Mutations in a minibinder against a macro domain-containing protein

The target is a macro domain-containing protein from Pseudomonadota.

Target sequence: MKVVISNSGHAAKPFLDRIHLMQGDITEQEVDAIVILIPQTLEYRGSINEAVQIASGHNMDEFILDNIYKPKVGEVYALPAFNLPAKHILVGVLPKFRTEFDMNSSYLSSVVRRVMELARCMLLTSIAFPPLASGRHGYPKAKAARLVCQGVMDRLEESFEDIRIVCSDEQMLETYDGKLRVLGWDGG

Starting binder sequence: SEKELEKSEKEMEEAAKEENKEPKKGALFKLLESDDDDDVEYIELTTEKNGKKEKKIYKLRKKK

Predicted structure:
């Protein structure tokens, strides 16, 4: 009997086969929810957020300002998906200013864990994540990918049937593939 | 009490099933903060009925 130990020195997490990495458009996913992030200031910025707003056919920036008031970092909301094929948009709140002293890995992975927690409470079984926190004001690509994957894996459970990681380009797809495999994923 | 917690969890489950079948354009779920030493968490559902916003809070056990 062989025991395979991941780079972290832990046994492989259960339900990793529910994670599906793909190249595609986050706004076209027919899932229970897609995920985006906003800063605590409620600014609605970034290429992912803009694509979601355009595809939804709704002023997401205005909806957020009208319905979310003085959020705390780490809060998670499920918003209507409007004209998207997804049923919900899960929105996590991060600090506006990311610093080296902000527990670098804890905020992003923590908010991803809380996204998974809300999804479970809402009985969602399919969720699509874009490459979160990888834009101009985000984390370096490799670090963000590791933190997102860690947060997802920390809350995987049997009820989740289809956890998609949807990358728009091949370079990001390769980055996520590498981080998933380091964390114990075998290809889904 | 434990009976109240079970009722709240069942009501949240029923609300989630309804919203997943026919998502309402005005419905919003929020995962509320809880103390780290609590074994429960709270979800607030905001819906719109007859042009009026209504809020309901569900208490649920935290998953291990």
């Amino acid at each position: 009997m062989k025991v395979v130990i991941s780079n972290s020195g832990h046994a492989a997490k259960p339900f990793l086969d529910r994670i599906h990495l793909m190249q595609g458009d986050i706004t076209e996913q027919e899932v229970d929810a897609i995920v985006i992030l906003i800063p605590q200031t409620l600014e609605y910025r970034g290429s992912i957020n803009e694509a979601v707003q355009i595809a939804s056919g709704h002023n997401m920036d205005e909806f957020i300002l009208d319905n979310i008031y003085k959020p705390k970092v780490g809060e998670v909301y499920a918003l209507p998906a409007f004209n998207l094929p997804a049923k919900h948009i899960l929105v996590g709140v991060l600090p506006k200013f990311r610093t080296e002293f902000d527990m670098n890995s804890s905020y992003l992975s923590s908010v991803v864990r809380r996204v998974m927690e809300l999804a479970r409470c809402m009985l969602l079984t399919s969720i699509a994540f874009p490459p979160l926190a990888s834009g101009r004001h985000g984390y370096p690509k490799a670090k963000a990918a590791r933190l997102v994957c860690q947060g997802v894996m920390d809350r995987l459970e049997e009820s989740f049937e289809d956890i998609r990681i949807v990358c728009s380009d091949e370079q990001m797809l390769e980055t996520y593939d590498g981080k998933l495999r380091v964390l114990g994923w075998d290809g889904g | 009490s434990e009976k109240e917690l079970e009722k709240s969890e069942k009501e949240m489950e029923e609300a989630a099933k309804e919203e997943n079948k026919e998502p309402k354009k005005g419905a919003l779920f929020k995962l509320l903060e809880s103390d780290d030493d609590d074994d429960v968490e709270y979800i607030e559902l905001t819906t719109e009925k007859n042009g009026k916003k209504e809020k309901k809070i569900y208490k649920l056990r935290k998953k291990k």

All structures and changes in binding here are computed, not measured.

The mutant Leu28→Ala/Lys53→Glu/Lys63→Arg is predicted to be a large regression from the starting binder, which remains the working design. Ala28 loses leucine's packing on target Tyr77 and Leu79, and Glu53 loses the hydrogen bond to target Asn67. Arg63 keeps the salt bridge to target Glu157, so the other two mutations are the likelier causes.

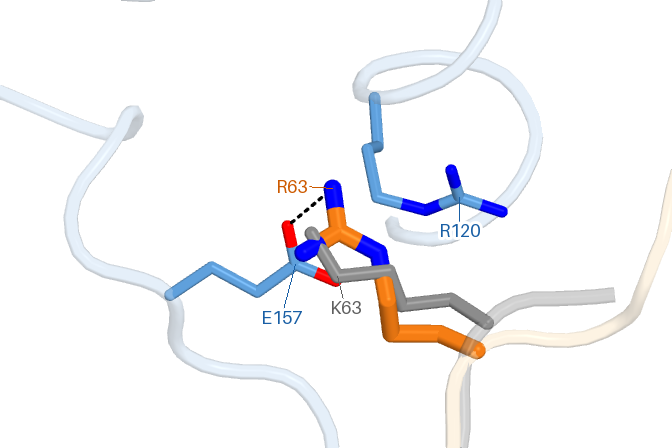
Lys63→Arg beside target Arg120 and Glu157, with the old side chain gray, the new one orange and target residues blue. Only one of the repeated predictions is pictured each time, with dashes for its possible hydrogen bonds; the text follows the consensus of the predictions, so the two can differ.

As a result of Phe29→Arg/Glu33→Leu/Leu60→Lys, much of the predicted affinity is lost, and no reliable pose emerges. In the working design, Phe29 on the first strand lies against target Ala78 and Met122, Leu60 on the third strand against target Cys121, and Glu33 forms a salt bridge with target Lys72. Putting charges into those hydrophobic contacts is plausibly costly.

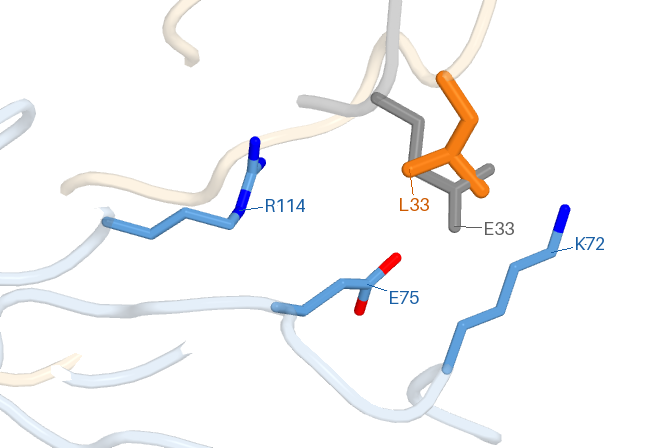
Glu33→Leu, overlaid on the earlier pose, with target Lys72, Glu75 and Arg114.

Introducing Lys17→Ala/Lys25→Arg/Ala27→Leu/Leu31→Ile sharply lowers predicted affinity. Ala17 all but leaves target Leu123, while loop residue Arg25 gains target Phe82 and Leu27 makes little contact. Ile31 keeps the backbone pairing with target Val76 but trades packing on target Arg114 for Val76 and Glu117. Branching next to the backbone may fit poorly here.

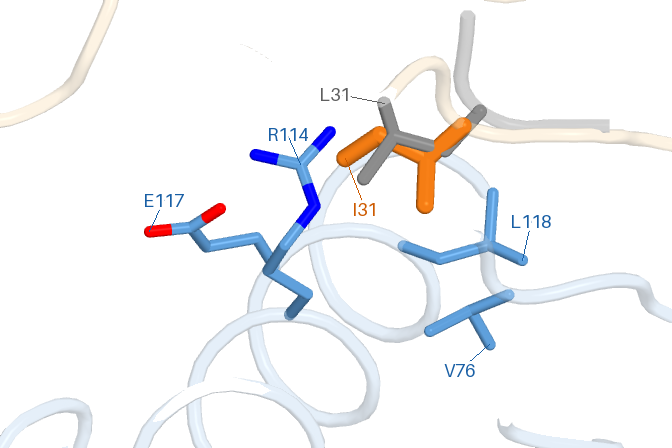
Leu31→Ile with target Val76, Arg114, Glu117 and Leu118.

Here Leu28→Ser/Phe29→Tyr/Leu60→Ile/Lys63→Leu greatly weakens predicted binding, leaving the binder's placement uncertain. Serine removes the hydrophobic group that rests on target Tyr77 and Leu79, and tyrosine adds a hydroxyl to the ring that meets target Met122. Either could disturb the first strand's docking, though the four mutations cannot be separated.

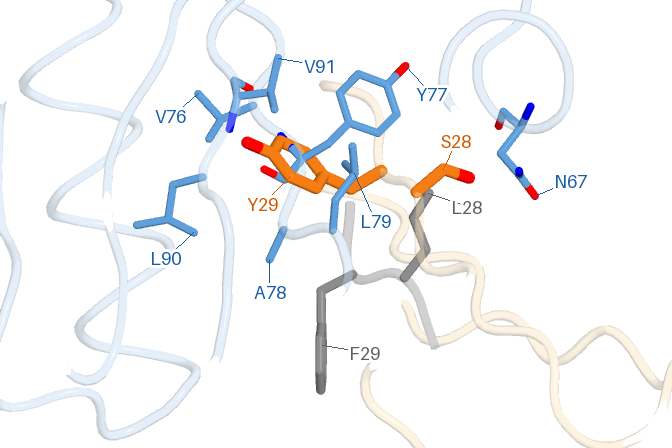
Phe29→Tyr and Leu28→Ser, overlaid on the earlier pose, with target Asn67, Val76 to Leu79, Leu90 and Val91.

For Ala16→Ser/Glu19→Leu/Leu32→Val/Glu41→Ala, predicted binding is about level with the working design, which is kept. Ser16, in the helix, holds target Met122 but releases Leu123, and Leu19 only grazes target His88. Val32 loses a backbone hydrogen bond to target Arg114, while Ala41 removes a negative charge near target Glu117. Small losses and gains may cancel.

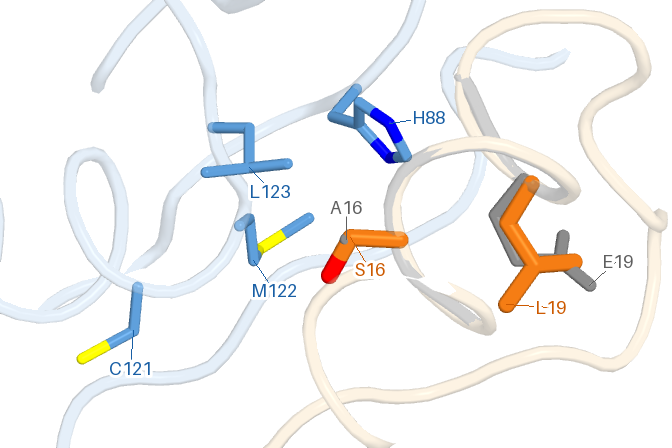
Ala16→Ser and Glu19→Leu with target His88, Cys121, Met122 and Leu123.

With Asn20→Ile/Leu31→Arg/Glu41→Arg/Leu60→Ile, predicted affinity falls steeply and the model finds no trustworthy pose. Isoleucine cannot make the side-chain hydrogen bonds that Asn20 offers target His88 and the Met122 backbone. Arg31 would also bring a positive charge to where leucine sits against target Arg114 and Leu118.

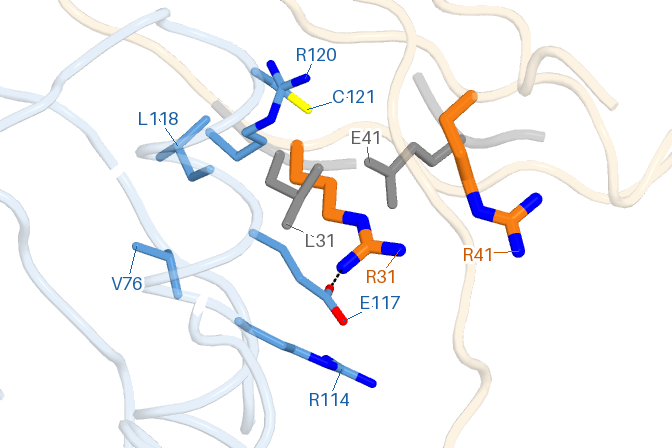
Leu31→Arg and Glu41→Arg with target Val76, Arg114, Glu117, Leu118, Arg120 and Cys121.

Introducing Glu19→Ala/Glu41→Val/Lys63→Ala raises predicted affinity, and this mutant becomes the working design. On the second strand, Val41 packs on target Glu117, where glutamate set like charges together. Ala63 gives up the salt bridge to target Glu157 but still touches Arg120, now without a competing positive charge, and binder Arg61 gains a backbone hydrogen bond to that arginine. Ala19 stays marginal. Relief of repulsion is a reasonable explanation, although the earlier mutant with Ala41 suggests that removing that charge is not sufficient.

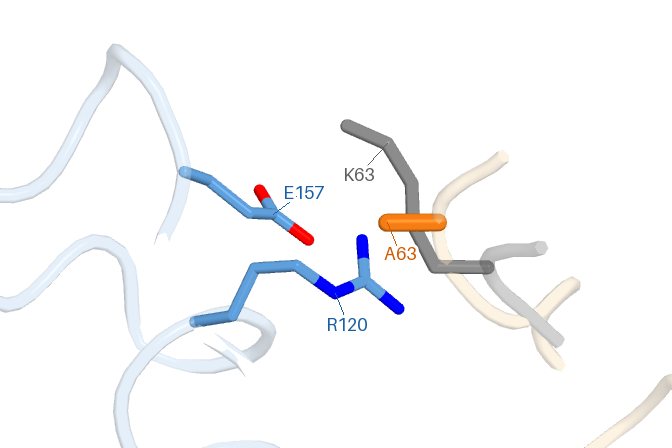
Lys63→Ala with target Arg120 and Glu157.

Here Lys17→Ala/Ser34→Ala/Val41→Tyr keeps predicted binding roughly steady and is not adopted. Ala17 loses target Leu123 and Ala34 loses a backbone hydrogen bond to target Arg114, while the larger Tyr41 spans target Glu117 and Cys121. Since Ala17 is tolerated here, it is unlikely to explain the earlier drop alongside Ile31.

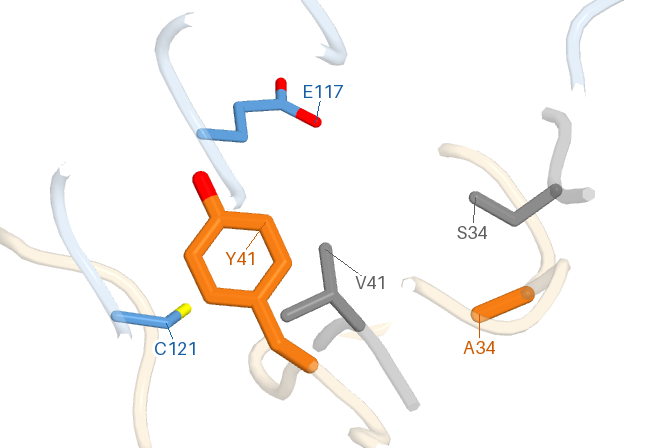
Val41→Tyr and Ser34→Ala with target Glu117 and Cys121.

Lys24→Gln/Phe29→Met/Glu33→Lys/Arg61→Leu is a predicted regression from the working design. Gln24 gains a hydrogen bond to the backbone of target Phe82, Met29 and Leu61 preserve their predecessors' contacts, and Lys33 stays peripheral. Elsewhere, binder Met12 loses target Met122 and binder Lys53 loses target Asn67. Flexible methionine may support the interface less well than a ring, but the contacts give no clear cause.

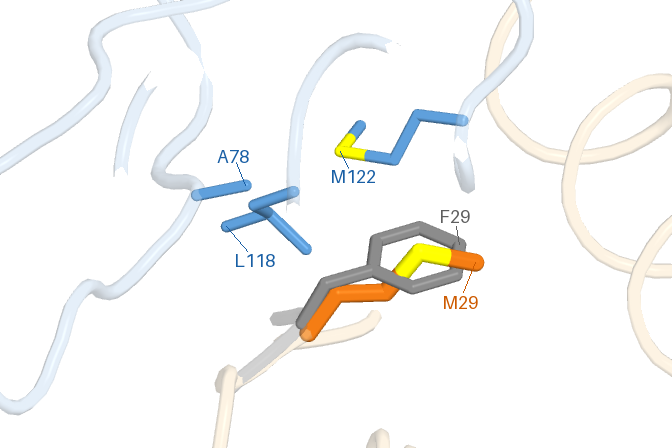
Phe29→Met with target Ala78, Leu118 and Met122.

As a result of Phe29→Ile/Leu31→Lys/Leu60→Phe, predicted affinity drops heavily. The backbone pairing with target Val76 and Ala78 survives, and Phe60 reaches target Arg120 as well as Cys121. Lys31 forms a salt bridge with target Glu117, but its charge lies near target Arg114 and beside hydrophobic Leu118, which may outweigh that gain. Binder Met12 also loses target Cys121.

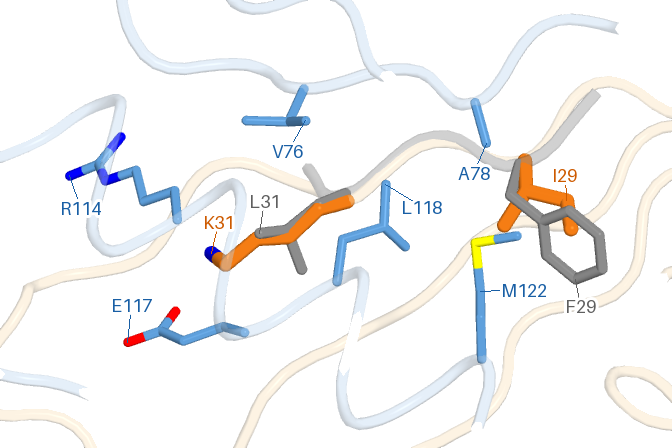
Leu31→Lys and Phe29→Ile with target Val76, Ala78, Arg114, Glu117, Leu118 and Met122.

Introducing Ala16→Leu/Lys17→Leu/Leu31→Val/Arg61→Asp lowers predicted affinity by a wide margin. Both new leucines miss target Leu123, and binder Asn20 loses its bond to the target Met122 backbone, suggesting a displaced helix. The shorter Val31 reaches target Leu118 but not Arg114, and Asp61 loses the backbone bond to target Arg120.

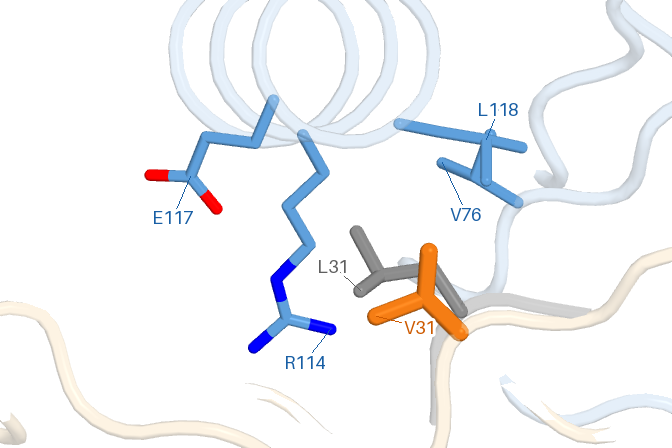
Leu31→Val with target Val76, Arg114, Glu117 and Leu118.

Here Leu31→Val/Ile43→Thr/Leu60→Phe strongly reduces predicted binding. Val31 again falls short of target Arg114. The smaller, polar Thr43 scarcely meets target Leu118 and Cys121, both of which isoleucine covers, while Phe60 stays on Cys121. Thinner hydrophobic packing against this target helix probably contributes.

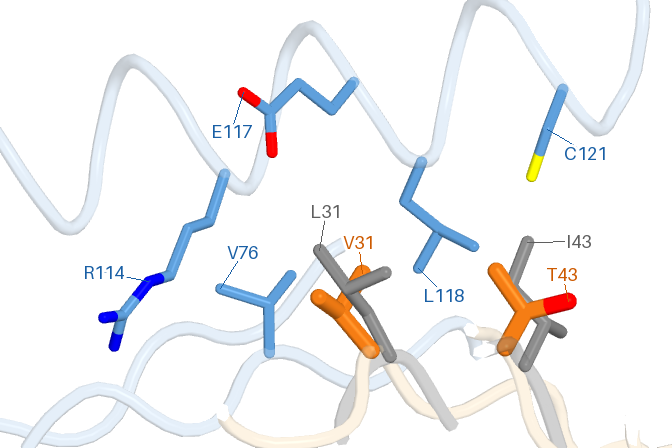
Leu31→Val and Ile43→Thr with target Val76, Arg114, Glu117, Leu118 and Cys121.

The mutant Ser8→Ala/Phe29→Ile/Lys30→Pro is predicted to bind far more weakly than the working design. Position 8 has no lasting target contact either way. Pro30 loses the salt bridge to target Glu75, and Ile29 loses its backbone pairing with target Ala78. That pairing survived in the earlier Ile29 mutant, so proline, which suits strands poorly, probably distorts it.

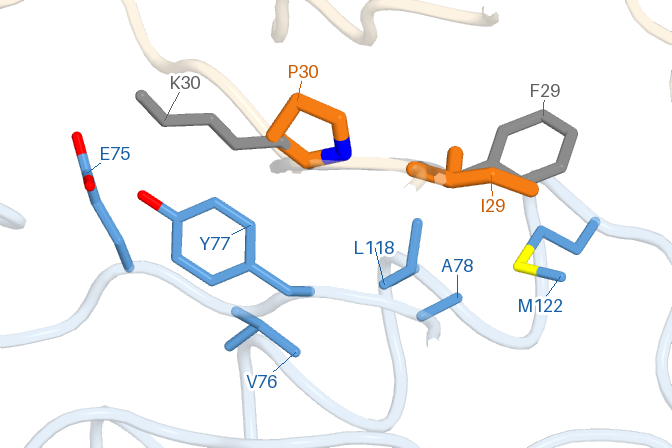
Phe29→Ile and Lys30→Pro with target Glu75 to Ala78, Leu118 and Met122.

With Met12→Phe/Glu13→Arg/Ala19→Glu, predicted affinity is essentially neither gained nor lost, and the working design stands. Phe12 covers target Cys121 and Met122 as methionine does, and Arg13 picks up target Leu123 while binder Ala16 lets it go. Glu19 makes no persistent contact, which hints that the earlier gain owes more to positions 41 and 63.

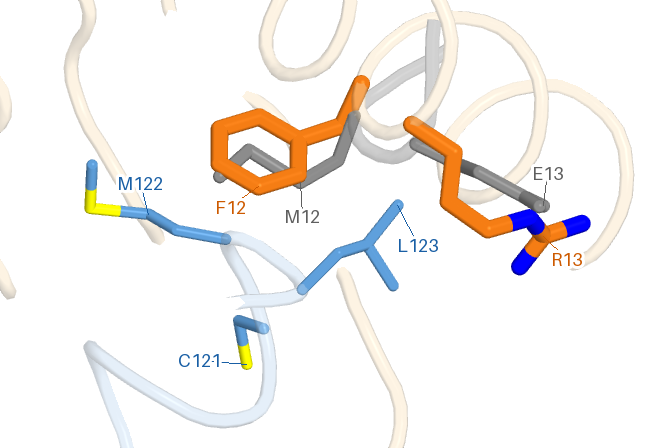
Met12→Phe and Glu13→Arg with target Cys121, Met122 and Leu123.

Introducing Ala16→Glu/Lys17→Ala/Ala27→Lys/Phe29→Gln severely lowers predicted affinity, and no dependable pose is found. Binder Ala16 and Phe29 both rest on target Met122 in the working design. A carboxylate and an amide are probably poor partners for that hydrophobic side chain.

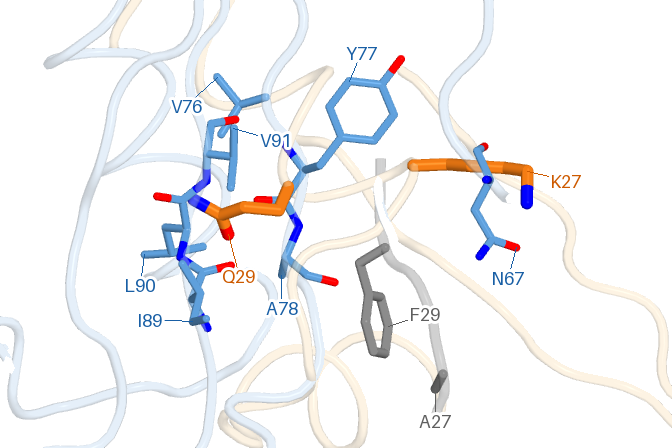
Phe29→Gln and Ala27→Lys, overlaid on the earlier pose, with target Asn67, Val76 to Ala78 and Ile89 to Val91.

Here Gly26→Lys/Ala27→Arg/Lys30→Leu/Asp35→Glu raises predicted binding, and all four mutations enter the working design. Lys26 packs on target Phe63, which glycine only brushed, whereas Arg27 and Glu35 add little contact. Leu30 gives up the salt bridge to target Glu75 but still packs on it and on Tyr77. Binder Phe29 regains packing on target Ala78 and Leu31 adds target Glu117, although some contacts elsewhere are lost. A better-seated first strand may explain the gain, but no single mutation can be credited.

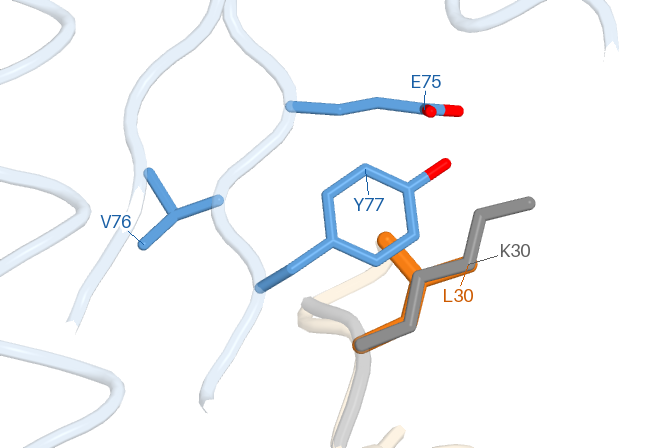
Lys30→Leu with target Glu75, Val76 and Tyr77.

Lys25→Glu/Leu30→Pro/Asp39→Asn/Ile43→Val is a large predicted regression, with no credible pose. Binder positions 25 and 39 have little or no target contact beforehand. Proline again interrupts the pairing strand, presumably bending it, and valine shortens the side chain that rests on target Cys121.

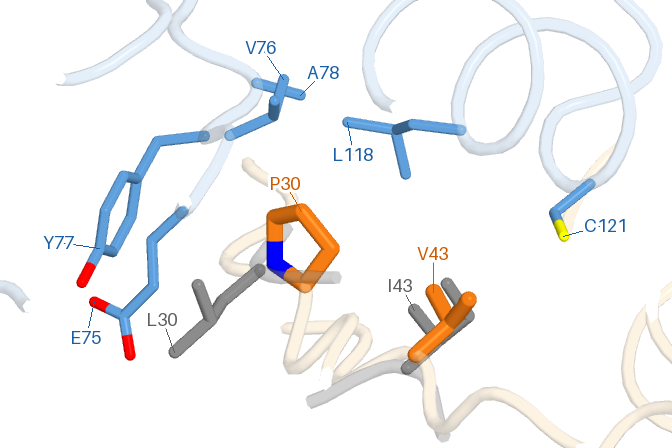
Leu30→Pro and Ile43→Val with target Glu75 to Ala78, Leu118 and Cys121.

The best design overall carries Glu19→Ala/Glu41→Val/Lys63→Ala and Gly26→Lys/Ala27→Arg/Lys30→Leu/Asp35→Glu. It is predicted to bind far better than the starting binder, with a confidently modelled interface.

Final binder sequence: SEKELEKSEKEMEEAAKEANKEPKKKRLFLLLESEDDDDVVYIELTTEKNGKKEKKIYKLRKAK

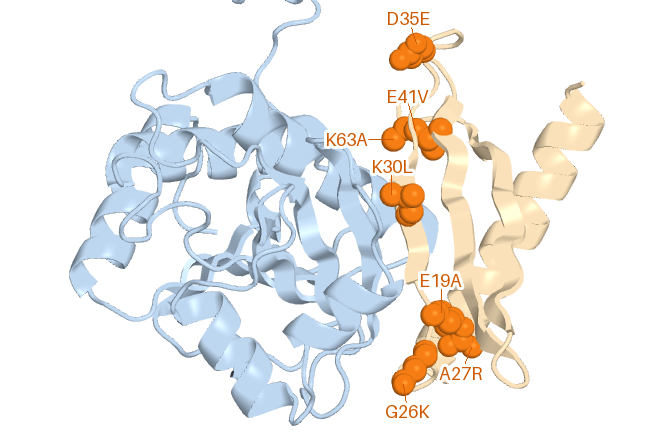
The final complex, with the target pale blue, the binder pale orange and side chains that differ from the start as orange spheres.

The predictions favor a regular, hydrophobic binder strand at positions 28 to 31, paired through its backbone with target Val76 and Ala78. On one face, Leu28 and Leu30 cover target Tyr77, with Leu28 also reaching Leu79. On the other, Phe29 meets target Met122 and Leu31 meets target Arg114 and Leu118. Binder Ile43, Leu60 and a large hydrophobic residue at 12 surround target Cys121. Every mutant altering 28, 29, 31, 43 or 60 fares worse, though always with other mutations present.

Around this core, the predictions favor a small residue at binder position 16, Asn20 for hydrogen bonds to target His88 and Met122, and Lys53 for one to target Asn67. They also favor uncharged side chains at 41 and 63, facing target Glu117 and Arg120, and a long one at 26 that reaches target Phe63. Binder positions 13, 17 and 19 appear more permissive. The changes to avoid are proline at 30, polar or charged groups in the hydrophobic core, and valine or isoleucine in place of Phe29 or Leu31. Salt bridges seem to matter less than packing, since both predicted improvements give one up.